Target, a sulfite reductase from Alphaproteobacteria (possibly a single domain): MPQKIITANRLIDGEVVWLGPDGDWVEAVAAAAIFDAAALEVGMEGARRGVAAGLVVDPLAIDVVLRGGAPVPSRLRERIRAFGPTVHPDYGKQADGKGTHP

Starting design, an 85-residue minibinder: SSEEDKKELEKALRLAKEILKLVKEGLSKENREKIRKLIKEGLNGPGGMSEKLFDLMADKFSKEKWKKIVEREIKMYEEMLKELQ

In silico complex, binder last:
């Protein structure tokens, strides 16, 4: 089954975020809610609520594969987004470890 | 494919270096427009931002913070390219 996660940018600081299972926006892709085709519309409705509330911009569903139960984006562009540098260059996704490169 | 990834990474590295040069010059209106065009051409903007979000955020961070963001992206692309050798 194709699996997707939903990403956006948080307005307050520009950070790359992911729609979480509780409808919140999380910073780590590992914590993202995973949507199959049947659930994707509900997920995108949640993302649009985040836009309407002024929390995020540019929501987008992206393809993932599961590695050990964790979502990994299928495309290089999205792996860079998930595991690369953020607006917090002193810590963040890349600064946590070298073994998380896409 | 590995070769396609290498080409994408080489382009991303070139564009990030151009963005870094412009950031070092300063985020004048002219340089913001040049950066926006580079973001549209490439994979991602600084910190994962679209060109529109970059415009909104341009004044929120210091030059030094912008420089750090782009320098870390360059380092990451260089490391990824070495791993594809």
């Amino acid at each position: 089954m194709p699996q997707k996660i939903i990403t956006a940018n948080r307005l307050i600081d520009g950070e790359v975020v992911w729609l979480g299972p509780d409808g919140d926006w999380v910073e780590a892709v590992a914590a993202a809610a995973i949507f199959d085709a049947a659930a994707l519309e509900v997920g995108m409705e949640g993302a649009r609520r985040g836009v309407a509330a002024g929390l995020v911009v540019d929501p987008l569903a992206i393809d993932v594969v599961l590695r050990g139960g964790a979502p990994v984006p299928s495309r290089l562009r999205e792996r860079i987004r998930a595991f690369g540098p953020t607006v917090h260059p002193d810590y963040g996704k890349q600064a946590d470890g070298k073994g998380t490169h896409p | 494919s590995s070769e396609e990834d290498k080409k994408e990474l080489e382009k991303a590295l070139r564009l990030a270096k151009e963005i870094l040069k412009l950031v070092k010059e300063g985020l004048s209106k002219e340089n913001r427009e040049k950066i926006r065009k580079l973001i549209k051409e490439g994979l991602n903007g600084p910190g994962g931002m679209s060109e529109k979000l970059f415009d909104l955020m341009a004044d929120k961070f210091s030059k030094e913070k912008w420089k750090k963001i782009v320098e870390r992206e360059i380092k990451m692309y260089e490391e990824m390219l070495k791993e594809l050798q």

The site includes the target's helical residues Leu76, Arg77, Ile80 and Arg81 and the following loop, Gly84 to Val87. The target also contributes Asn9, Leu11 to Gly14, Val16, Val57 and Asp58.

All structures and binding outcomes here are computer predictions, not measurements. Each mutant is made from the incumbent, the best design so far, and compared with it. Residues belong to the binder unless marked as the target's.

## Mutant 1

Loop residue Phe61 rests on target Val87; in helix 4, Lys65 hydrogen-bonds to that valine's backbone and Glu83 has no steady contact. Is it true that Phe61 to Tyr, Lys65 to Gln and Glu83 to Lys would leave binding unaffected?

Result: No, predicted binding rises, and this becomes the incumbent. Tyr61 keeps the valine contact and hydrogen-bonds to the backbone of target Asp13, a residue Lys60 now also touches. Gln65 and Lys83 make no lasting contact, so the new hydroxyl is a plausible cause, though it is not tested alone.

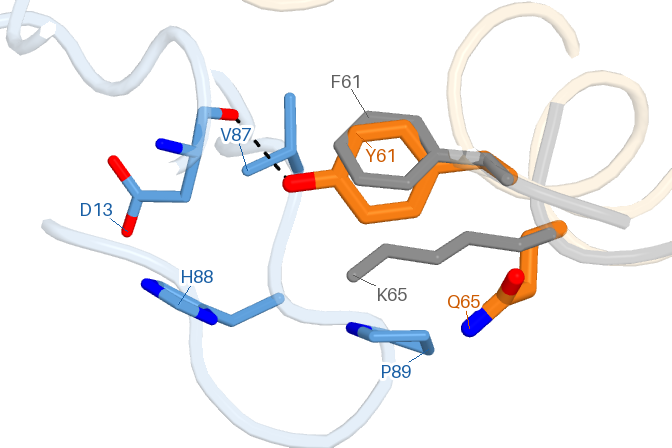
Phe61 to Tyr and Lys65 to Gln near target Asp13 and Val87, with old side chains gray, new ones orange and target residues blue. In every panel, a dashed line is a polar contact in that particular model; the text counts only contacts that most of the models share.

## Mutant 2

Loop residue Leu43 touches target Leu76, Arg77 and Ile80, while Arg72 and Glu73 in helix 4 meet target Pro85. Would the binder bind better or worse after Leu43 to Glu, Arg72 to Met and Glu73 to Gly?

Result: Far worse, by prediction. The pose shifts, and although Met72 still reaches the proline, Gly73 loses it and Glu43 only grazes target Arg77. A charge in a greasy patch and a flexible glycine in a helix may both cost.

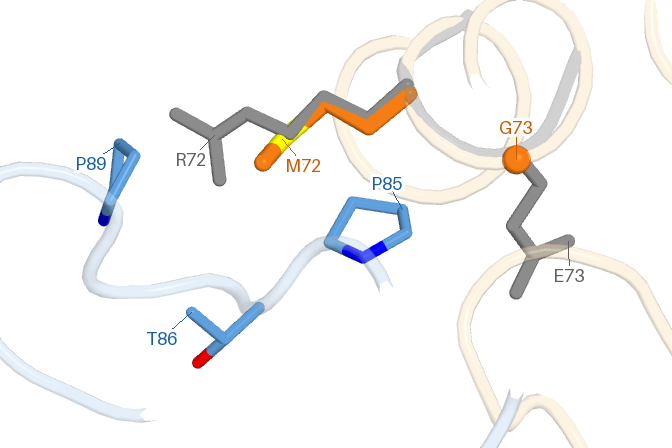
Arg72 to Met and Glu73 to Gly near target Pro85, Thr86 and Pro89, with the old binder laid onto the new pose.

## Mutant 3

Glu8 in helix 1 brushes target Leu76, and Leu53 in helix 3 lies against target Asn9 and Val57. How would Glu8 to Leu and Leu53 to Phe change engagement with the target?

Result: They weaken modelled engagement. Leu8 settles against target Leu76 and Phe53 keeps both partners, but in a different pose. The larger ring may not fit the original arrangement.

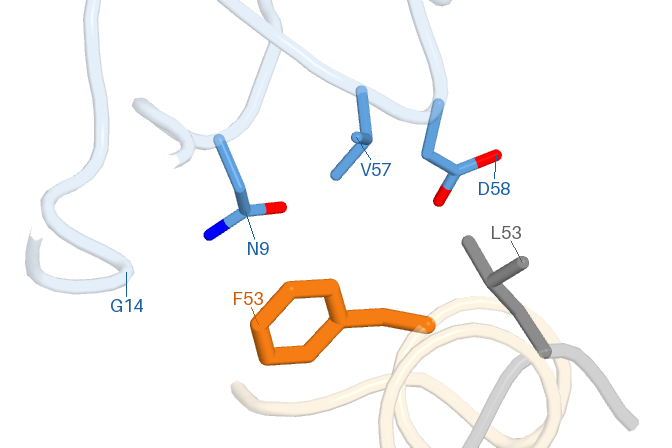
Leu53 to Phe near target Asn9 and Val57, with the old binder laid onto the new pose.

## Mutant 4

Neither Glu18 in helix 1 nor loop residue Pro46 steadily touches the target. Do Glu18 to Ile and Pro46 to Leu leave binding unchanged?

Result: No, computed binding goes up, and both are carried forward. Neither new residue makes a steady contact, and Leu43 loses target Leu76, so the contacts do not explain the gain.

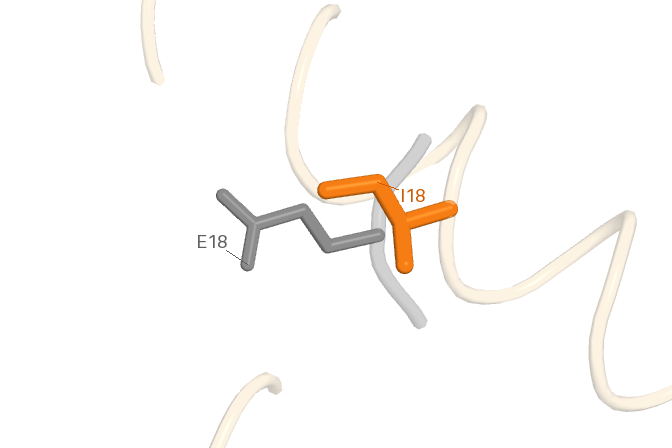
Glu18 to Ile, with no target residue close enough to draw.

## Mutant 5

Loop residue Gly47 skims the target, Gly48 makes backbone hydrogen bonds to target Asn9 and Arg81, and Arg72 contacts target Pro85 and Tyr91. What would you expect from Gly47 to Ala, Gly48 to Met and Arg72 to Lys?

Result: Expect much weaker binding. In a shifted pose, Ala47 reaches target Ile80 and Arg81, but Met48 loses the glycine's hydrogen bonds and Lys72 makes only glancing contact. The loop may need glycine's small size to approach closely.

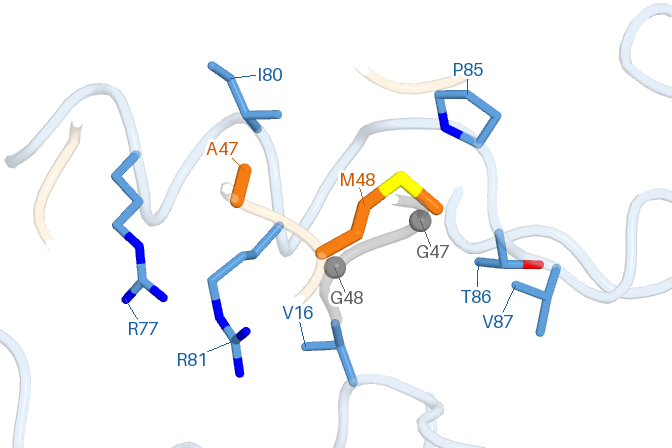
Gly47 to Ala and Gly48 to Met near target Ile80, Arg81 and Pro85.

## Mutant 6

The loop backbone at Gly42 hydrogen-bonds to target Arg77, Lys60 in helix 3 touches target Asp13, and Arg72 meets target Pro85 and Tyr91. Do Gly42 to Arg, Lys60 to Asn and Arg72 to Met tend to improve or spoil binding?

Result: They spoil predicted binding badly. No reliable pose emerges, so contacts cannot show which mutation is responsible.

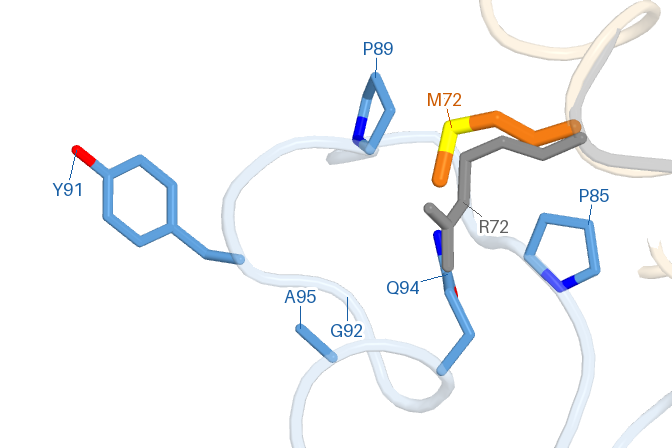
Arg72 to Met near target Pro85, Pro89 and Tyr91.

## Mutant 7

Lys24 in helix 1 has no steady partner, while Ile69 in helix 4 sits against target Thr86 and Val87. Is it true that Lys24 to Glu and Ile69 to Leu would leave binding unaffected?

Result: No, modelled binding rises, giving a new incumbent. Leu69 keeps both partners and adds target Pro85. Leucine branches farther from the backbone and may fit this loop better, although Glu24 could also contribute.

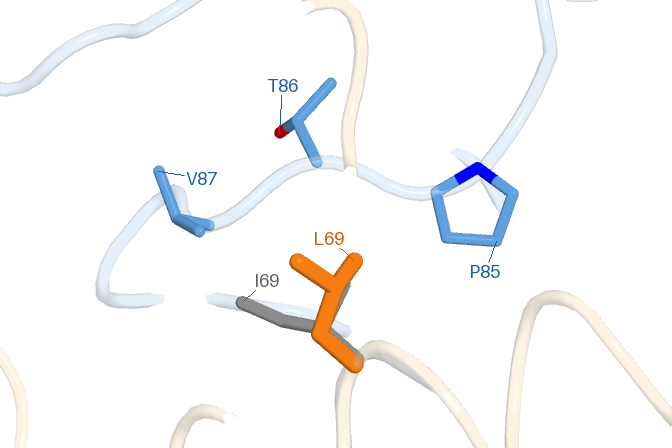
Ile69 to Leu near target Pro85, Thr86 and Val87.

## Mutant 8

Loop residue Met49 touches target Gly14 and Val87, and Gln65 has no steady contact. Would the binder bind better or worse after Met49 to Ile and Gln65 to Arg?

Result: Much worse, as computed. Arg65 reaches target Asp13, but Ile49 disengages, the pose shifts, and Gly42 and Leu43 lose their backbone bonds to target Arg77. Branched isoleucine probably lacks methionine's flexible reach.

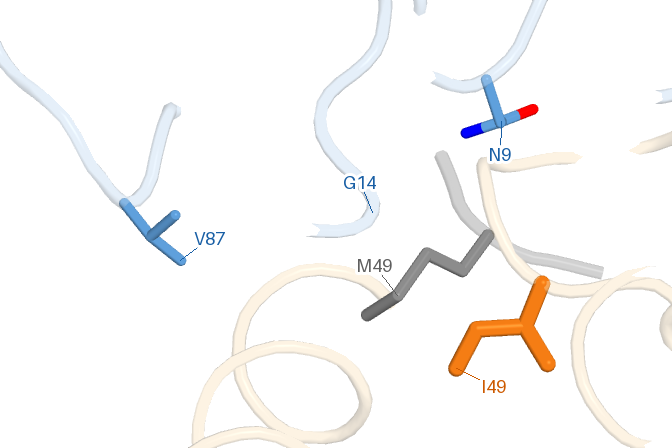
Met49 to Ile near target Asn9, Gly14 and Val87.

## Mutant 9

Loop residue Asn44 leans on target Ile80, which Tyr77 in helix 4 only brushes. How would Asn44 to Tyr and Tyr77 to Met change engagement?

Result: They weaken predicted engagement. Tyr44 lies against target Arg77 instead, and Met77 has no steady partner. Uncovering target Ile80 may outweigh the contacts gained elsewhere.

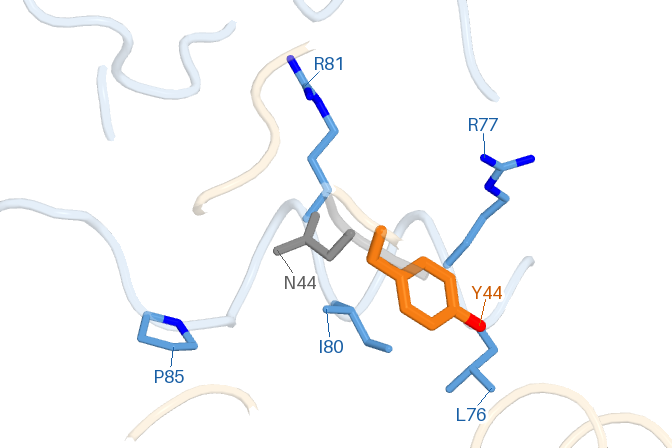
Asn44 to Tyr near target Arg77 and Ile80.

## Mutant 10

Asp5 in helix 1 touches target Leu76, while Leu43 meets target Ile80 and bonds through its backbone to target Arg77. Do Asp5 to Asn and Leu43 to Met leave binding unchanged?

Result: Yes, predicted binding is about the same, and the incumbent stays. Those contacts all survive, and Met43 adds target Leu76. A flexible hydrophobic side chain seems an adequate substitute for leucine here.

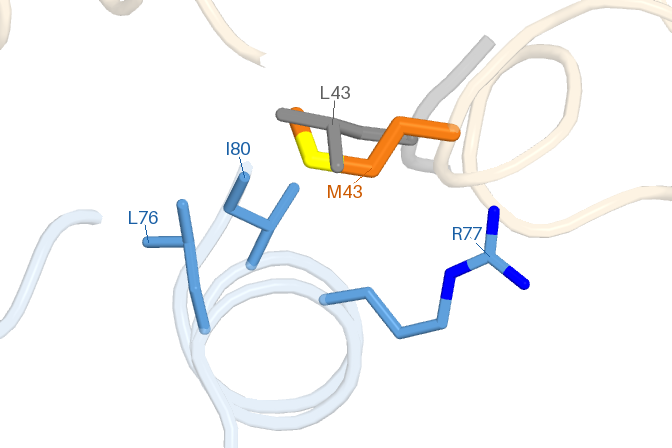
Leu43 to Met near target Leu76, Arg77 and Ile80.

## Mutant 11

Asn44 contacts target Ile80, and Tyr61 links target Val87 with the backbone of target Asp13. What would you expect from Asn44 to Pro and Tyr61 to Leu?

Result: Expect far weaker binding. Pro44 moves to target Arg77, Leu61 only grazes the valine, and Met49 and Lys60 lose contacts. Leucine cannot supply tyrosine's side-chain hydrogen bond, and proline may distort its loop.

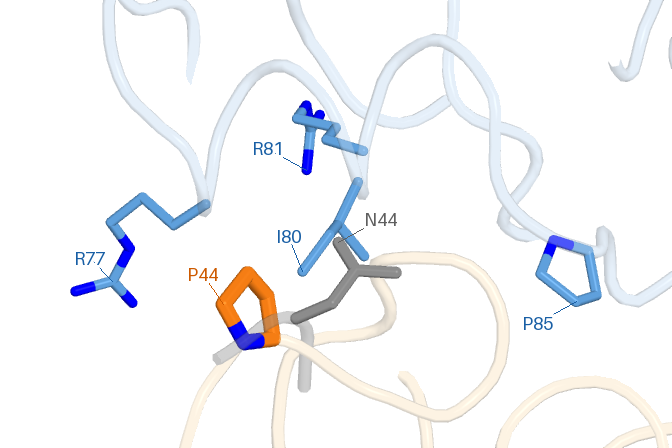
Asn44 to Pro near target Arg77 and Ile80.

## Mutant 12

Leu43 holds target Arg77 and Ile80, and Tyr61 holds target Asp13 and Val87. Do Leu43 to Tyr and Tyr61 to His tend to improve or spoil binding?

Result: They severely spoil modelled binding. Tyr43 loses contact, and backbone bonds from Gly42 to target Arg77 and Gly48 to target Asn9 disappear. His61 bonds to the backbone of target Val87 instead. Tyrosine may be too bulky at 43, and histidine too short at 61.

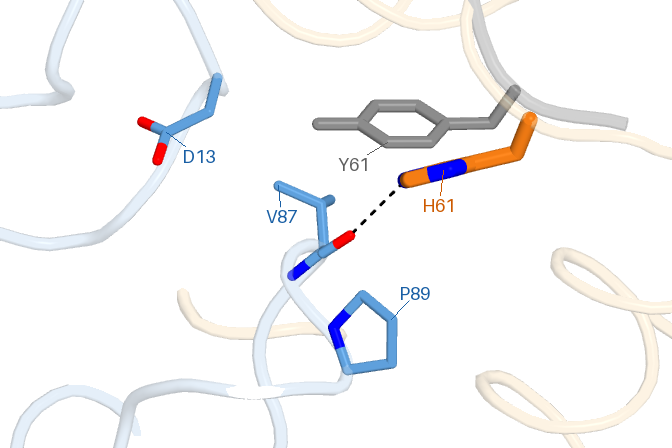
Tyr61 to His near target Asp13, Val87 and Pro89.

## Mutant 13

Asn44 meets target Ile80, Met49 meets target Gly14 and Val87, and Met57 in helix 3 covers target Asp13 and Gly14. Is it true that Asn44 to Trp, Met49 to His and Met57 to Lys would leave binding unaffected?

Result: No, computed binding drops sharply, and the pose shifts. Trp44 touches target Ile80 and Arg81, and Lys57 bonds to the backbone of target Leu11 and Ile12, but His49 hardly reaches its partners. Polar replacements probably cover target Gly14 less well than the methionines.

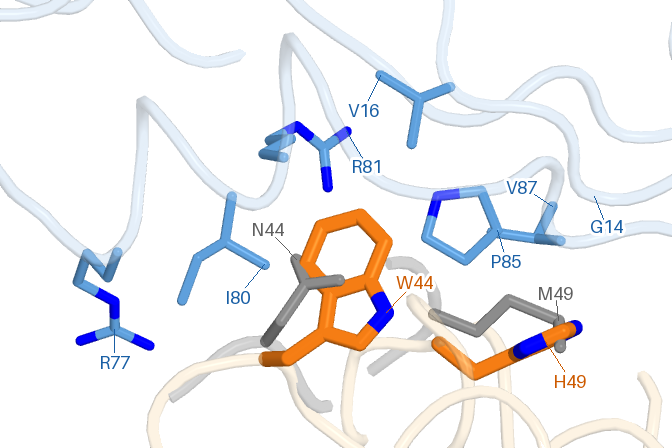
Asn44 to Trp and Met49 to His near target Gly14, Ile80, Arg81 and Val87.

## Mutant 14

Met57 lies over target Asp13 and Gly14, and Tyr77 skims target Ile80. Would the binder bind better or worse after Met57 to Ile and Tyr77 to Phe?

Result: Worse, by prediction. Phe77 remains marginal, Ile57 makes only faint contact, and Leu43, Asn44 and Met49 lose interactions. The shorter reach at 57 is a likely cause.

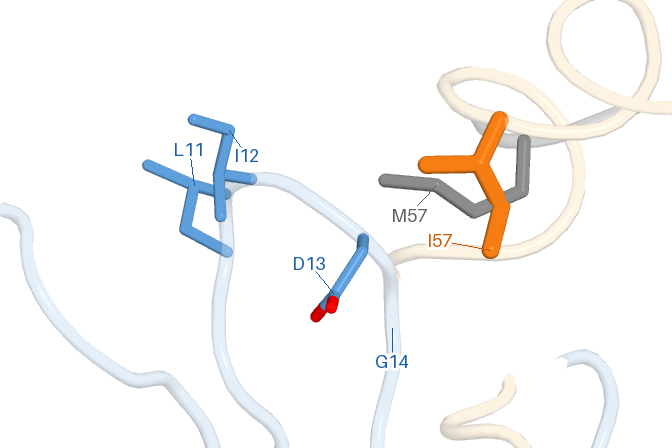
Met57 to Ile near target Leu11, Asp13 and Gly14.

## Mutant 15

Gly48 bonds to target Asn9 and Arg81, and Met76 in helix 4 rests on target Ile80 and Pro85. How would Gly48 to His and Met76 to Tyr change engagement?

Result: They weaken computed engagement. Tyr76 adds target Gly84, and His48 finds target Val16 and Pro85, but the glycine's bonds vanish and Leu43, Asn44 and Met49 lose contacts. As with Met48, a side chain here seems to displace the loop.

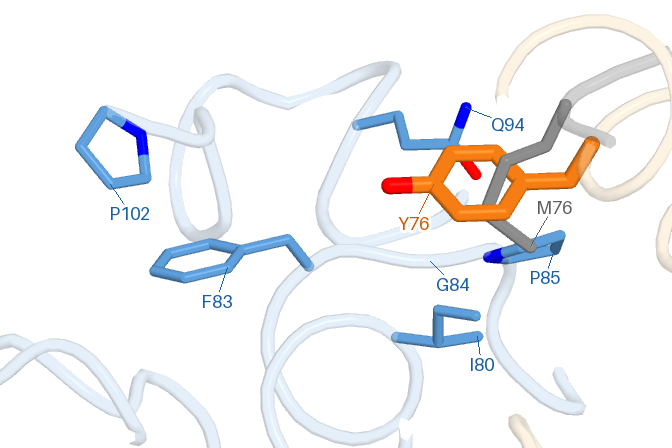
Met76 to Tyr near target Ile80, Gly84 and Pro85.

## Mutant 16

Gly47 brushes target Val16, Pro85 and Thr86; in helix 4, Trp66 touches target Val87 and Arg72 touches target Pro85. What would you expect from Gly47 to Met, Trp66 to Tyr and Arg72 to Trp?

Result: Expect much weaker binding. The binder cannot be placed with confidence, so crowding at 47 or 72 is only a guess.

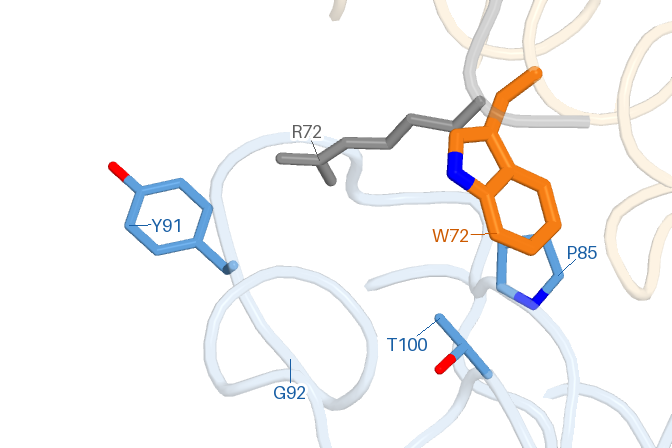
Arg72 to Trp near target Pro85 and Tyr91.

## The best design

The best design is mutant 7, predicted to bind far better than the start. It carries Glu18 to Ile, Lys24 to Glu, Pro46 to Leu, Phe61 to Tyr, Lys65 to Gln, Ile69 to Leu and Glu83 to Lys.

Final sequence: SSEEDKKELEKALRLAKIILKLVEEGLSKENREKIRKLIKEGLNGLGGMSEKLFDLMADKYSKEQWKKLVEREIKMYEEMLKKLQ

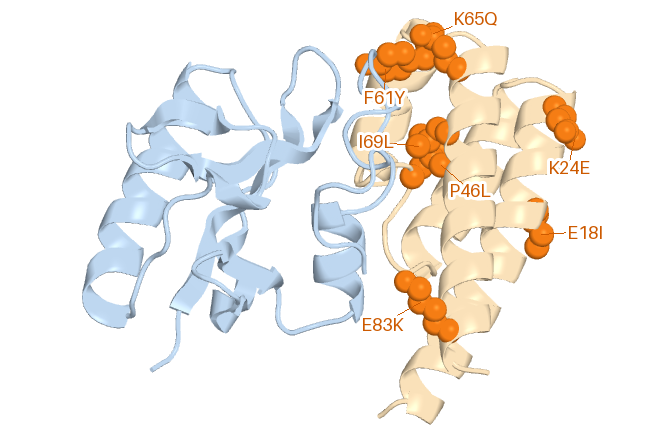
The final complex, with the target pale blue, the binder pale orange and side chains that differ from the start as orange spheres.

Because the mutations come in groups, preferences at single positions are inferences. The predictions favor a close-fitting loop, with backbone hydrogen bonds from Gly42 and Leu43 to target Arg77 and from Gly48 to target Asn9 and Arg81. Leucine or methionine at 43, beside Asn44, suits target Ile80.

They also favor long, flexible methionines at 49 and 57 over target Gly14, Leu53 against target Asn9 and Val57, and Lys60 beside target Asp13. Position 61 does best with tyrosine, offering a ring to target Val87 and a hydrogen bond to the backbone of target Asp13. Leu69 fits along target Pro85 to Val87, with Arg72, Glu73 and Met76 around the proline.

The predictions disfavor large side chains in place of the loop glycines, charge or a ring at 43, proline or aromatics at 44, and branched or polar replacements at 49 and 57. Every mutant that replaces Arg72 also fares far worse. Above all, they favor keeping the loop seated over gaining new contacts that displace it.